# Shaping a minibinder for a Streptomyces DUF4440 protein

The target was a DUF4440 domain-containing protein from Streptomyces: MDPEVRTSRALARELLDPEFVEVGASGRRWTYEEMLAALPELSGSAPAGPRYRPSGMAGALLAPGIVLVTYETVIAGARARRSSLWRRAADATWRMYHHQATPVPAPSGDGA

The starting design was a minibinder of 79 residues: SREAIFYMALAAEAFMYVNKFGKKKSKKSAELLKETFKLAKEIVKESEKDEDSDKLEELKEEFDEVLDEFYDLVEKLNQ

Modelled complex:
Amino acid sequence: MDPEVRTSRALARELLDPEFVEVGASGRRWTYEEMLAALPELSGSAPAGPRYRPSGMAGALLAPGIVLVTYETVIAGARARRSSLWRRAADATWRMYHHQATPVPAPSGDGA
Amino acid sequence: SREAIFYMALAAEAFMYVNKFGKKKSKKSAELLKETFKLAKEIVKESEKDEDSDKLEELKEEFDEVLDEFYDLVEKLNQ
């Protein structure tokens, strides 16, 4: 049962490179399979907060079929700088090959 | 500037957001997320034909509306 989980797995196959790896803001590494296995276990842990807002998005074509995308997010008040490598597959679709999140410390108050 | 891939990245972040929280999803939220991926792919394809087309701008506006609706629904489901 759980058709929403089946849909999420189908979208993951379209979105993620089979060799996908993510290093989250905590420093924890997640492979494609580890991320899919964790999907049901994350229930109820997210704090309430404003809408998710990526900003500062920039991109660079590093080589044919390879793009670096960088941006920032604020999720539940926590700022992170993020980078993603996107790789174009043989069928011409773009899939995420790697994602890295780096937490941004709160700004120093002494320079303000 | 090939900013169209940013729409794929935004759809990816929406996917990661809902899956990292692992909270209640609905048939509607799954359909909205699927639509953001469809629109993101269309934006990439259209931008490769004509970066200034009226169709490209319409696709971007539709993407923004669908993504906003997706986030609103997911936040509501997970109060």
């Amino acid at each position: 049962m759980d058709p929403e989980v089946r849909t999420s797995r189908a979208l993951a196959r379209e979105l993620l490179d089979p060799e996908f790896v993510e290093v989250g803001a905590s420093g924890r590494r997640w492979t494609y399979e580890e991320m899919l296995a964790a999907l049901p276990e994350l229930s109820g842990s997210a704090p309430a907060g404003p809408r998710y807002r990526p900003s500062g998005m920039a991109g660079a074509l590093l080589a044919p079929g390879i793009v670096l995308v960088t941006y920032e997010t604020v999720i539940a008040g926590a700022r992170a700088r993020r980078s993603s490598l996107w790789r174009r597959a043989a069928d011409a679709t773009w899939r995420m090959y790697h994602h890295q999140a780096t937490p941004v410390p709160a700004p120093s108050g002494d320079g303000a | 500037s090939r900013e169209a891939i940013f729409y794929m990245a935004l759809a990816a972040e929406a996917f990661m957001y809902v899956n990292k929280f692992g909270k209640k999803k609905s048939k509607k939220s799954a359909e909205l997320l699927k639509e953001t991926f469809k629109l993101a792919k269309e934006i990439v394809k259209e931008s490769e034909k004509d970066e200034d087309s009226d169709k490209l701008e319409e696709l971007k506006e539709e993407f923004d509306e669908v993504l906003d609706e997706f986030y609103d629904l997911v936040e509501k489901l997970n109060q």

The site spanned a helical face of the target around Leu11 and Leu15, a sheet bearing Val69 and Trp86, and a long loop that included Ser43, Arg51 and Tyr52. The binder's first helix lay across all three regions. Its second helix mainly met the helical face, and its third reached the loop.

All the complexes here were computer models, and every binding outcome was predicted from them, with nothing measured. Each round edited the current lead, the best design up to that point.

## 1. Ala12→Tyr

Ala12, on the binder's first helix, rested against target Leu15 and Trp86. Changing it to tyrosine gave a predicted gain, and this variant became the current lead.

The ring kept both neighbours and reached target Met96 and His99, while the residue also hydrogen-bonded to Glu22. Next door, binder Glu13 gained a salt bridge to target Arg82. Tyrosine probably suited the site because it filled space that alanine left open and offered a hydroxyl to a polar partner.

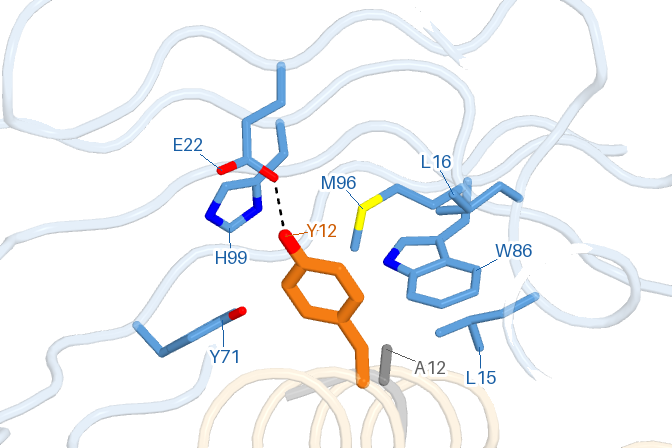
Ala12→Tyr is shown with the old side chain gray, the new one orange, and target residues including Leu15, Glu22, Trp86, Met96 and His99 blue. Here and below, any dashes link polar atoms that lie close in one sampled model; the discussion ignores those that don't recur across predictions.

## 2. Ala11→Phe

The adjacent binder residue, Ala11, had no lasting contact with the target. With phenylalanine there, predicted binding was improved, and the edit joined Tyr12 in the current lead.

Phe11 leaned on target Leu15, and binder Phe37 picked up target Glu14. The likely benefit was fuller burial of a hydrophobic patch beyond alanine's reach.

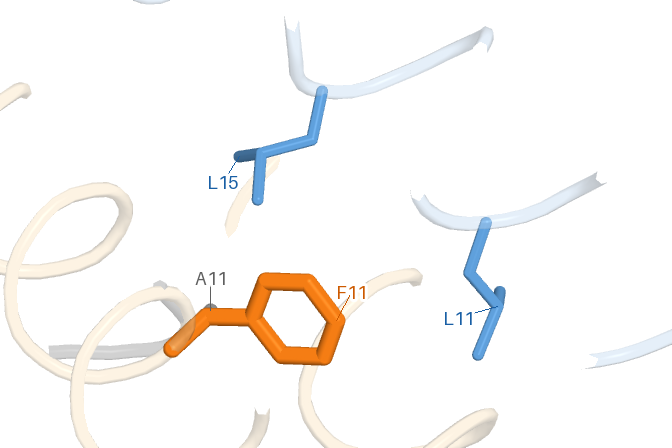
Ala11→Phe appears beside target Leu11 and Leu15.

## 3. Phe6→Ile

Binder Phe6, on the first helix, covered target Met57, Ala58, Gly59 and Val69. Isoleucine left predicted binding unchanged, so the current lead stood.

Ile6 retained only Met57 and Ala58, but binder Ala9 now met target Met57 and Val69, and binder Arg2 met Leu61. These neighbours may have made up for the missing ring.

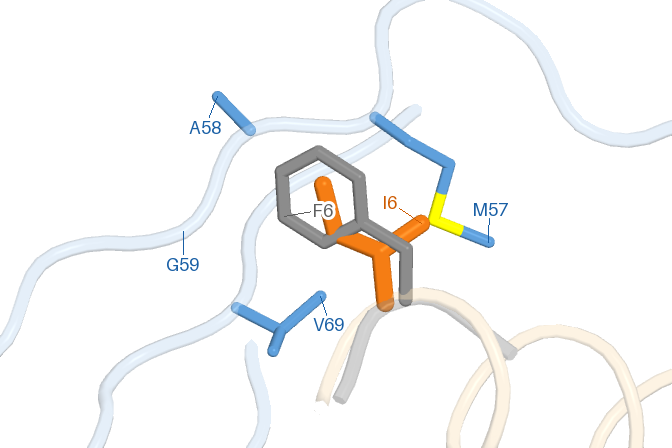
Phe6→Ile is drawn with target Met57, Ala58, Gly59 and Val69.

## 4. Val18→Tyr + Lys20→Arg + Phe21→Ala

These edits clustered where the binder's first helix ran into a loop. In the current lead, Val18 and Lys20 had no steady partners, while Phe21 lay against target Pro47 and Ile75. The combination was superior by the score, and all three edits were carried forward.

Arg20 formed backbone-to-backbone hydrogen bonds with target Gly44, Ser45 and Ala46, and also hydrogen-bonded to Tyr52. The backbones of binder Ala21 and Asn19 paired with target Gly44 and Ser43, respectively. Tyr18 merely grazed target Glu4 and Ser8. Closer pairing with the target loop plausibly drove the gain, though no single edit could be credited.

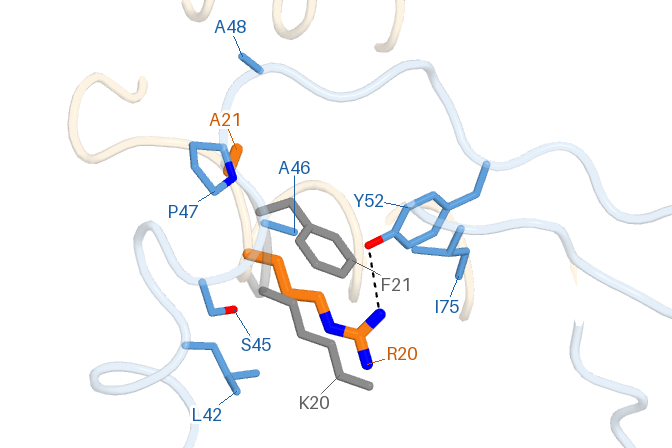
Lys20→Arg + Phe21→Ala are shown among target Ser45, Ala46, Pro47, Tyr52 and Ile75.

## 5. Gly22→Asn + Asp72→Gln + Glu75→Asp

Gly22, in the binder's loop, brushed target Ser43 and Gly44. On the third helix, Asp72 and Glu75 both formed salt bridges with target Arg51. Together the edits brought no predicted change and were set aside.

Asn22 settled against Gly44, but Gln72 lost its hold on Arg51 and Asp75 hardly reached it. New contacts around the loop may have offset those losses, or the salt bridges may have contributed little.

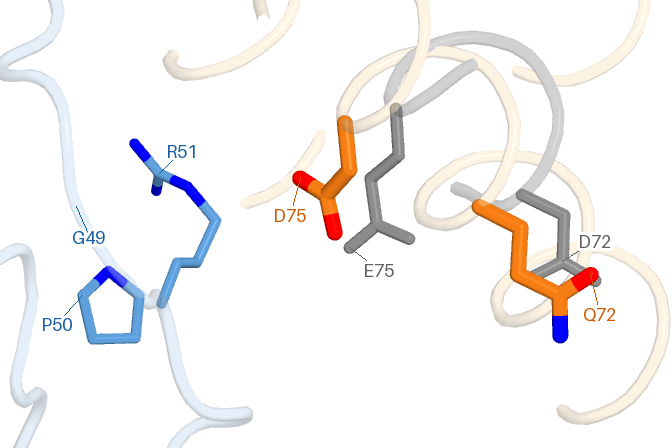
Asp72→Gln + Glu75→Asp appear with target Gly49, Pro50 and Arg51.

## 6. Met8→Trp

Met8, on the binder's first helix, sat against target Trp86. Tryptophan was predicted to be harmful, and the current lead kept methionine.

The new ring touched both Trp86 and Trp94 of the target. However, binder Val44 lost Trp94, Tyr12 lost target Leu15, and Glu75 packed less against target Arg51. A rigid, bulky ring may have crowded a spot that flexible methionine fitted comfortably.

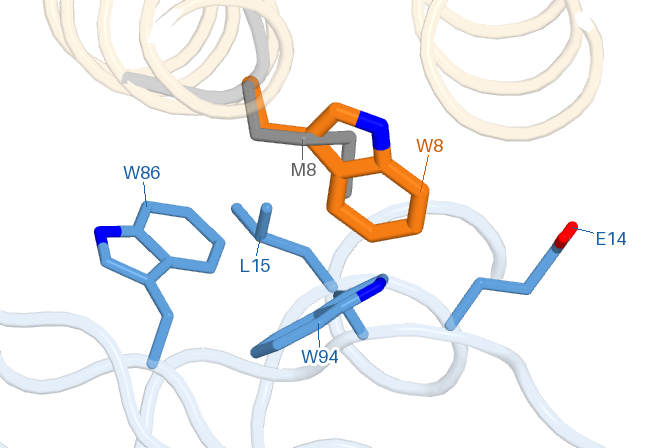
Met8→Trp is drawn near target Glu14, Leu15, Trp86 and Trp94.

## 7. Arg2→Val + Phe6→Ile + Asn19→Ile

Along the binder's first helix, Arg2 touched target Gly59 and Ala60, and Phe6 covered the patch around Met57. Asn19 hydrogen-bonded to target Ser8 and Ser43 and lay against Leu39 and Leu42. The variant was about level by the score and was not adopted.

Val2 added target Leu61 and Val67, while Ile6 again covered less than phenylalanine. Ile19 kept Leu39 and Leu42, lost Ser8 and shifted its backbone bond to target Gly44. Extra hydrophobic contact perhaps balanced what was given up.

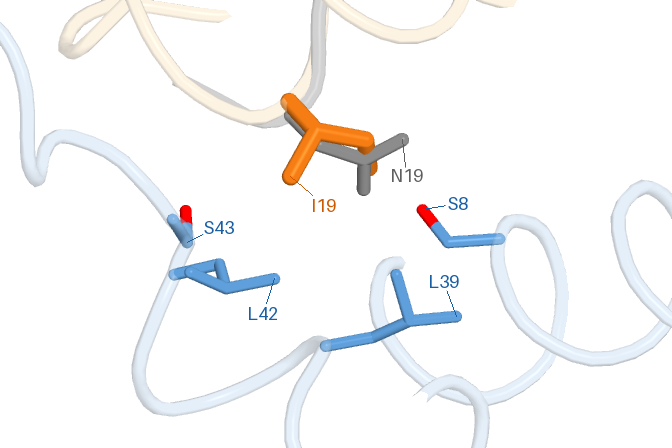
Asn19→Ile is shown with target Ser8, Leu39, Leu42 and Ser43.

## 8. Ala30→Met

Ala30, on the binder's second helix, only skimmed target Thr7. Methionine was predicted to be harmless but no help, so alanine stayed.

Met30 lay against target Thr7 and Ser8, and binder Tyr18 gained a hydrogen bond to Glu4. The contacts did not explain why these additions brought no benefit.

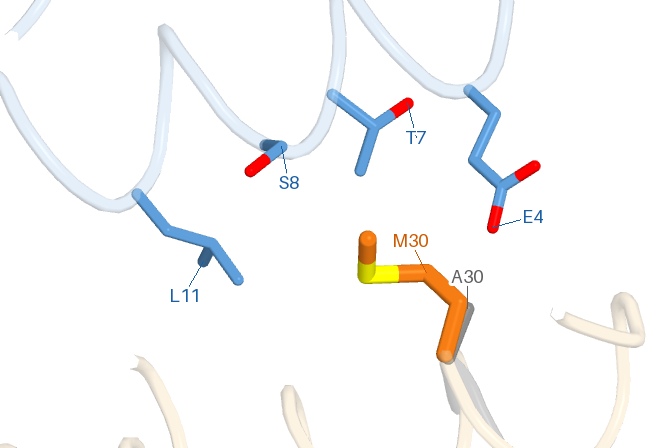
Ala30→Met appears alongside target Glu4, Thr7, Ser8 and Leu11.

## 9. Glu13→Tyr + Glu48→Asp + Tyr71→Trp

This round altered every binder helix. Glu13 touched target Tyr52 and Pro54, hydrogen-bonded to the target's Tyr71 and paired with Arg82. Glu48 held target Arg88 and Trp94, and the binder's own Tyr71 met target Arg51 and the backbone of Tyr52. Predicted binding was reduced, and the edits were dropped.

Tyr13 turned toward target Pro47, Thr73 and Ile75, giving up glutamate's polar bonds. Asp48 lost its salt bridge, Trp71 lost the hydrogen bond to Tyr52, and binder Tyr17 loosened from the target loop. Those losses may have added up, but this round could not apportion blame.

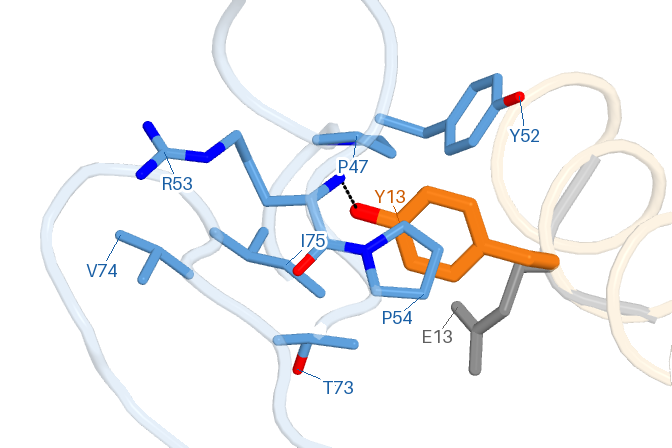
Glu13→Tyr is drawn among target Pro47, Tyr52, Pro54, Thr73 and Ile75.

## 10. Glu48→Asp

Here binder Glu48 was shortened alone. From the second helix, it had made a salt bridge to target Arg88 and a hydrogen bond to Trp94. There was neither a predicted gain nor a loss, and glutamate remained.

Asp48 held neither partner, which suggested that these bonds were dispensable. The previous round's loss therefore probably involved one or both of its other edits.

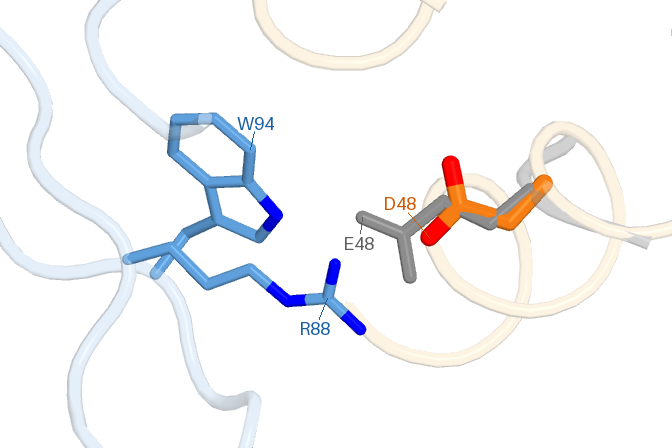
Glu48→Asp is shown near target Arg88 and Trp94.

## 11. Asp72→Asn

Binder Asp72 paired with the positive charge of target Arg51. With its neutral counterpart, asparagine, predicted binding was unchanged, as was the current lead.

A hydrogen bond replaced the salt bridge. With binder Asp68 and Glu75 also facing that arginine, this particular charge was probably redundant.

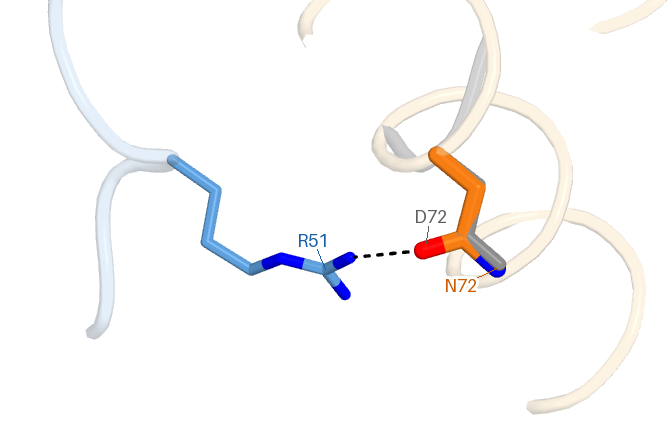
Asp72→Asn appears next to target Arg51.

## 12. Asn78→Ala

Near the end of the binder's third helix, Asn78 made glancing contact with target Ala48. Alanine was comparable by the score and was not kept.

Ala78 rested against Ala48, while binder Tyr12 lost target Leu15. This peripheral position seemed to have little influence.

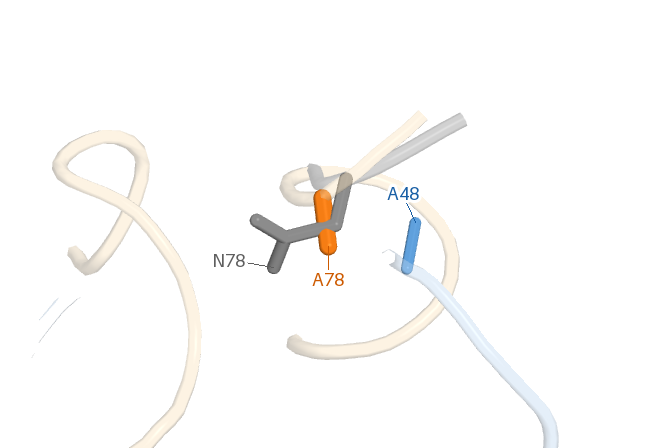
Asn78→Ala is drawn with target Ala48.

## 13. Glu13→Trp

Binder Glu13 sat among target Tyr52, Pro54 and Tyr71, with its salt bridge to Arg82. Tryptophan made no appreciable difference to predicted binding, so glutamate stayed.

Trp13 kept those neighbours and a hydrogen bond to target Tyr71, and added Thr73 and Ile75. Broader packing may have compensated for the salt bridge and for contacts lost elsewhere. The position apparently did not require a negative charge.

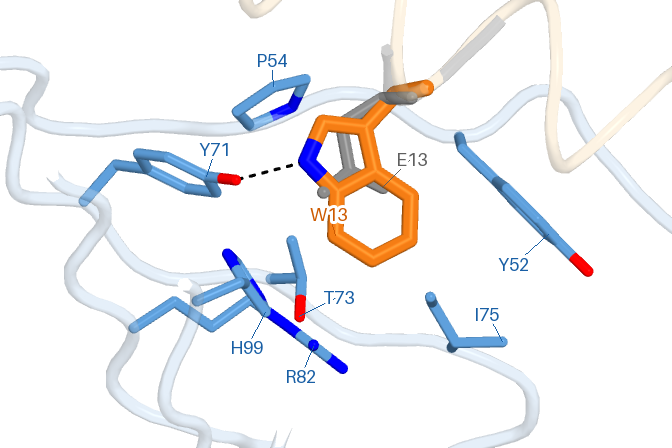
Glu13→Trp is shown amid target Tyr52, Pro54, Tyr71, Thr73, Ile75 and Arg82.

## 14. Arg2→Ser + Lys41→Arg + Glu75→Tyr

Binder Arg2 lay on target Gly59 and Ala60, while Lys41 and Glu75 formed salt bridges with target Glu14 and Arg51, respectively. The set was predicted to be harmless, without displacing the current lead.

Ser2 and Arg41 preserved the old contacts. Tyr75 exchanged Arg51 for target Ala48, Gly49 and Pro50, and binder Tyr17 also changed partners along that loop. It looked like an even trade.

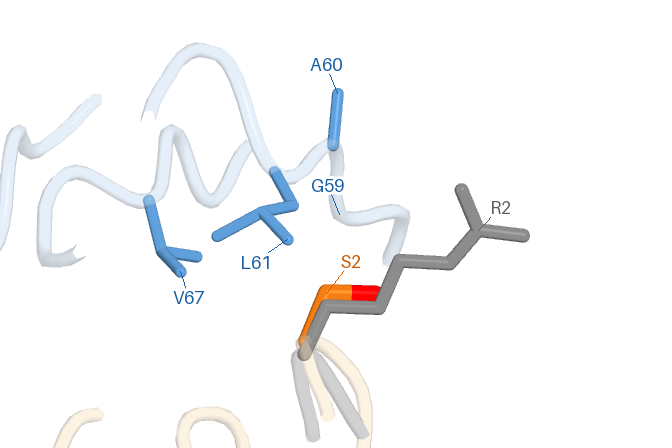
Arg2→Ser appears with target Gly59, Ala60, Leu61 and Val67.

## 15. Tyr18→His

Late in the binder's first helix, Tyr18 only just reached target Glu4 and Ser8. Histidine roughly tied by the score, and tyrosine was retained.

His18 had no persistent partner, although binder Lys25 gained a salt bridge to Glu4. This suggested that the predicted gain in round 4 did not depend specifically on tyrosine.

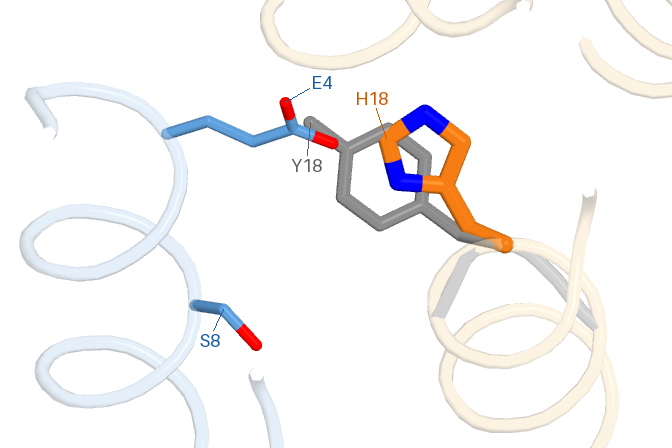
Tyr18→His is drawn near target Glu4 and Ser8.

## 16. Phe6→Ile

The edit from round 3 returned, now on the lead established in round 4, where binder Phe6 still covered target Met57, Ala58, Gly59 and Val69. Once more predicted binding was unchanged, and phenylalanine stayed.

Ile6 held Met57 and Ala58, and binder Ala9 again took up Val69. A smaller hydrophobic side chain appeared to be enough.

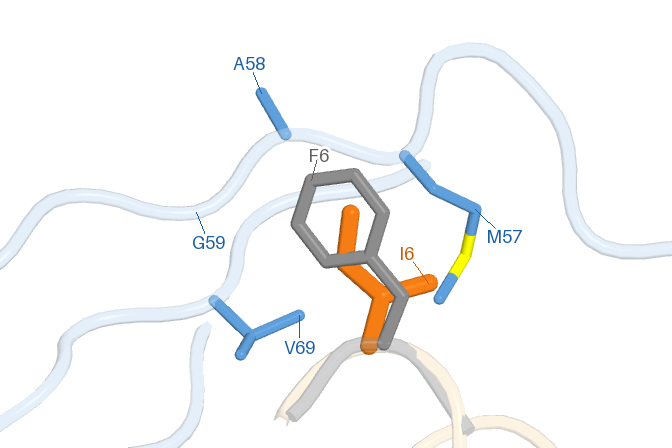
Phe6→Ile is shown against target Met57, Ala58, Gly59 and Val69.

## 17. Leu10→Met

Midway along the binder's first helix, Leu10 contacted target Pro54 and Met57. Methionine was predicted to be neutral and was not carried forward.

Met10 kept only Met57. Its similar size and hydrophobic character probably preserved most of what leucine supplied.

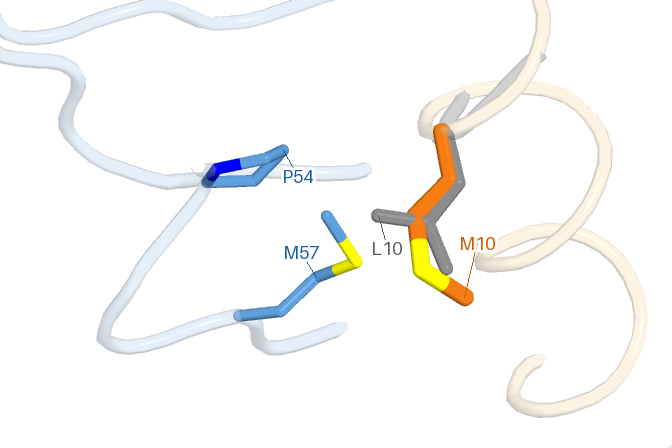
Leu10→Met appears beside target Pro54 and Met57.

## 18. Lys23→Ser

Lys23, in the binder's loop, lightly touched target Ser43. Serine brought no predicted change, and the current lead held.

Ser23 made the same faint contact, so the long, charged side chain had probably contributed little.

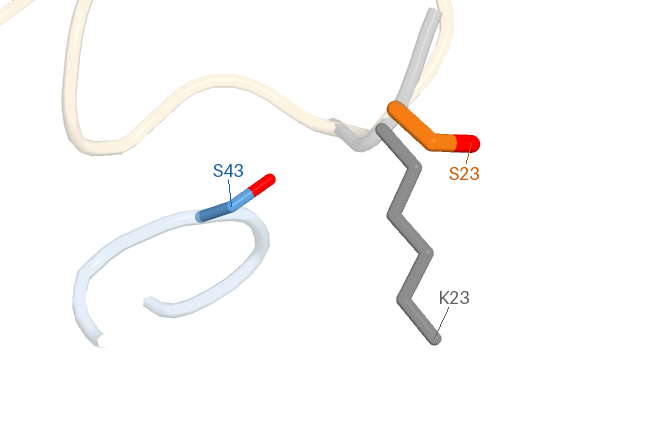
Lys23→Ser is drawn with target Ser43.

## What the predictions favored

The best design overall came from round 4 and carried Ala11→Phe + Ala12→Tyr + Val18→Tyr + Lys20→Arg + Phe21→Ala. It was far superior to the start by the score, and its interface was predicted with confidence.

Its sequence was: SREAIFYMALFYEAFMYYNRAGKKKSKKSAELLKETFKLAKEIVKESEKDEDSDKLEELKEEFDEVLDEFYDLVEKLNQ

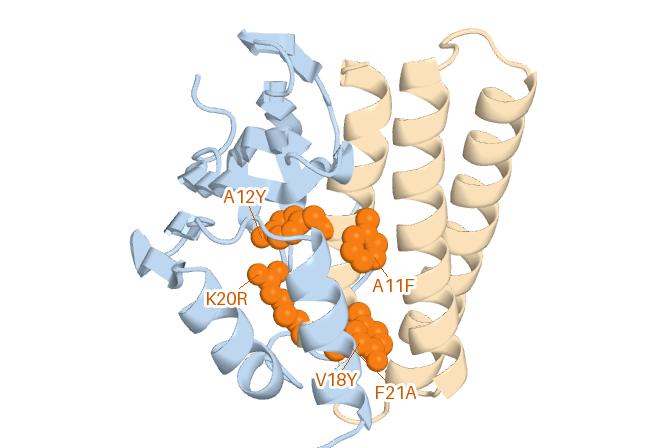
The whole final complex shows the target in pale blue, the binder in pale orange, and side chains that differ from the start as orange spheres.

The binder's first helix carried most of the modelled interface. The predictions favored phenylalanine at position 11, against target Leu15, and tyrosine at 12, combining a ring with a hydrogen bond to target Glu22. Hydrophobic binder residues at 5, 6, 8, 10 and 15 completed that face, with isoleucine tolerated at 6 and methionine at 10. Position 13 accepted glutamate or tryptophan, both of which hydrogen-bonded to target Tyr71.

At the helix's end, the predictions favored the combination containing Arg20 and Ala21, whose backbones paired with the target loop. Binder Leu33 and Phe37 covered target Leu11 but were never varied. The salt bridges from binder positions 48, 72 and 75 appeared replaceable, and the edits at 2, 23, 30 and 78 made little difference.

The choices to avoid were tryptophan at binder position 8 and the combination of Tyr13, Asp48 and Trp71. Overall, the predictions favored aromatic rings where small residues had left room near target Leu15, a more modest side chain against Trp86, and close hydrogen bonding along the target's long loop.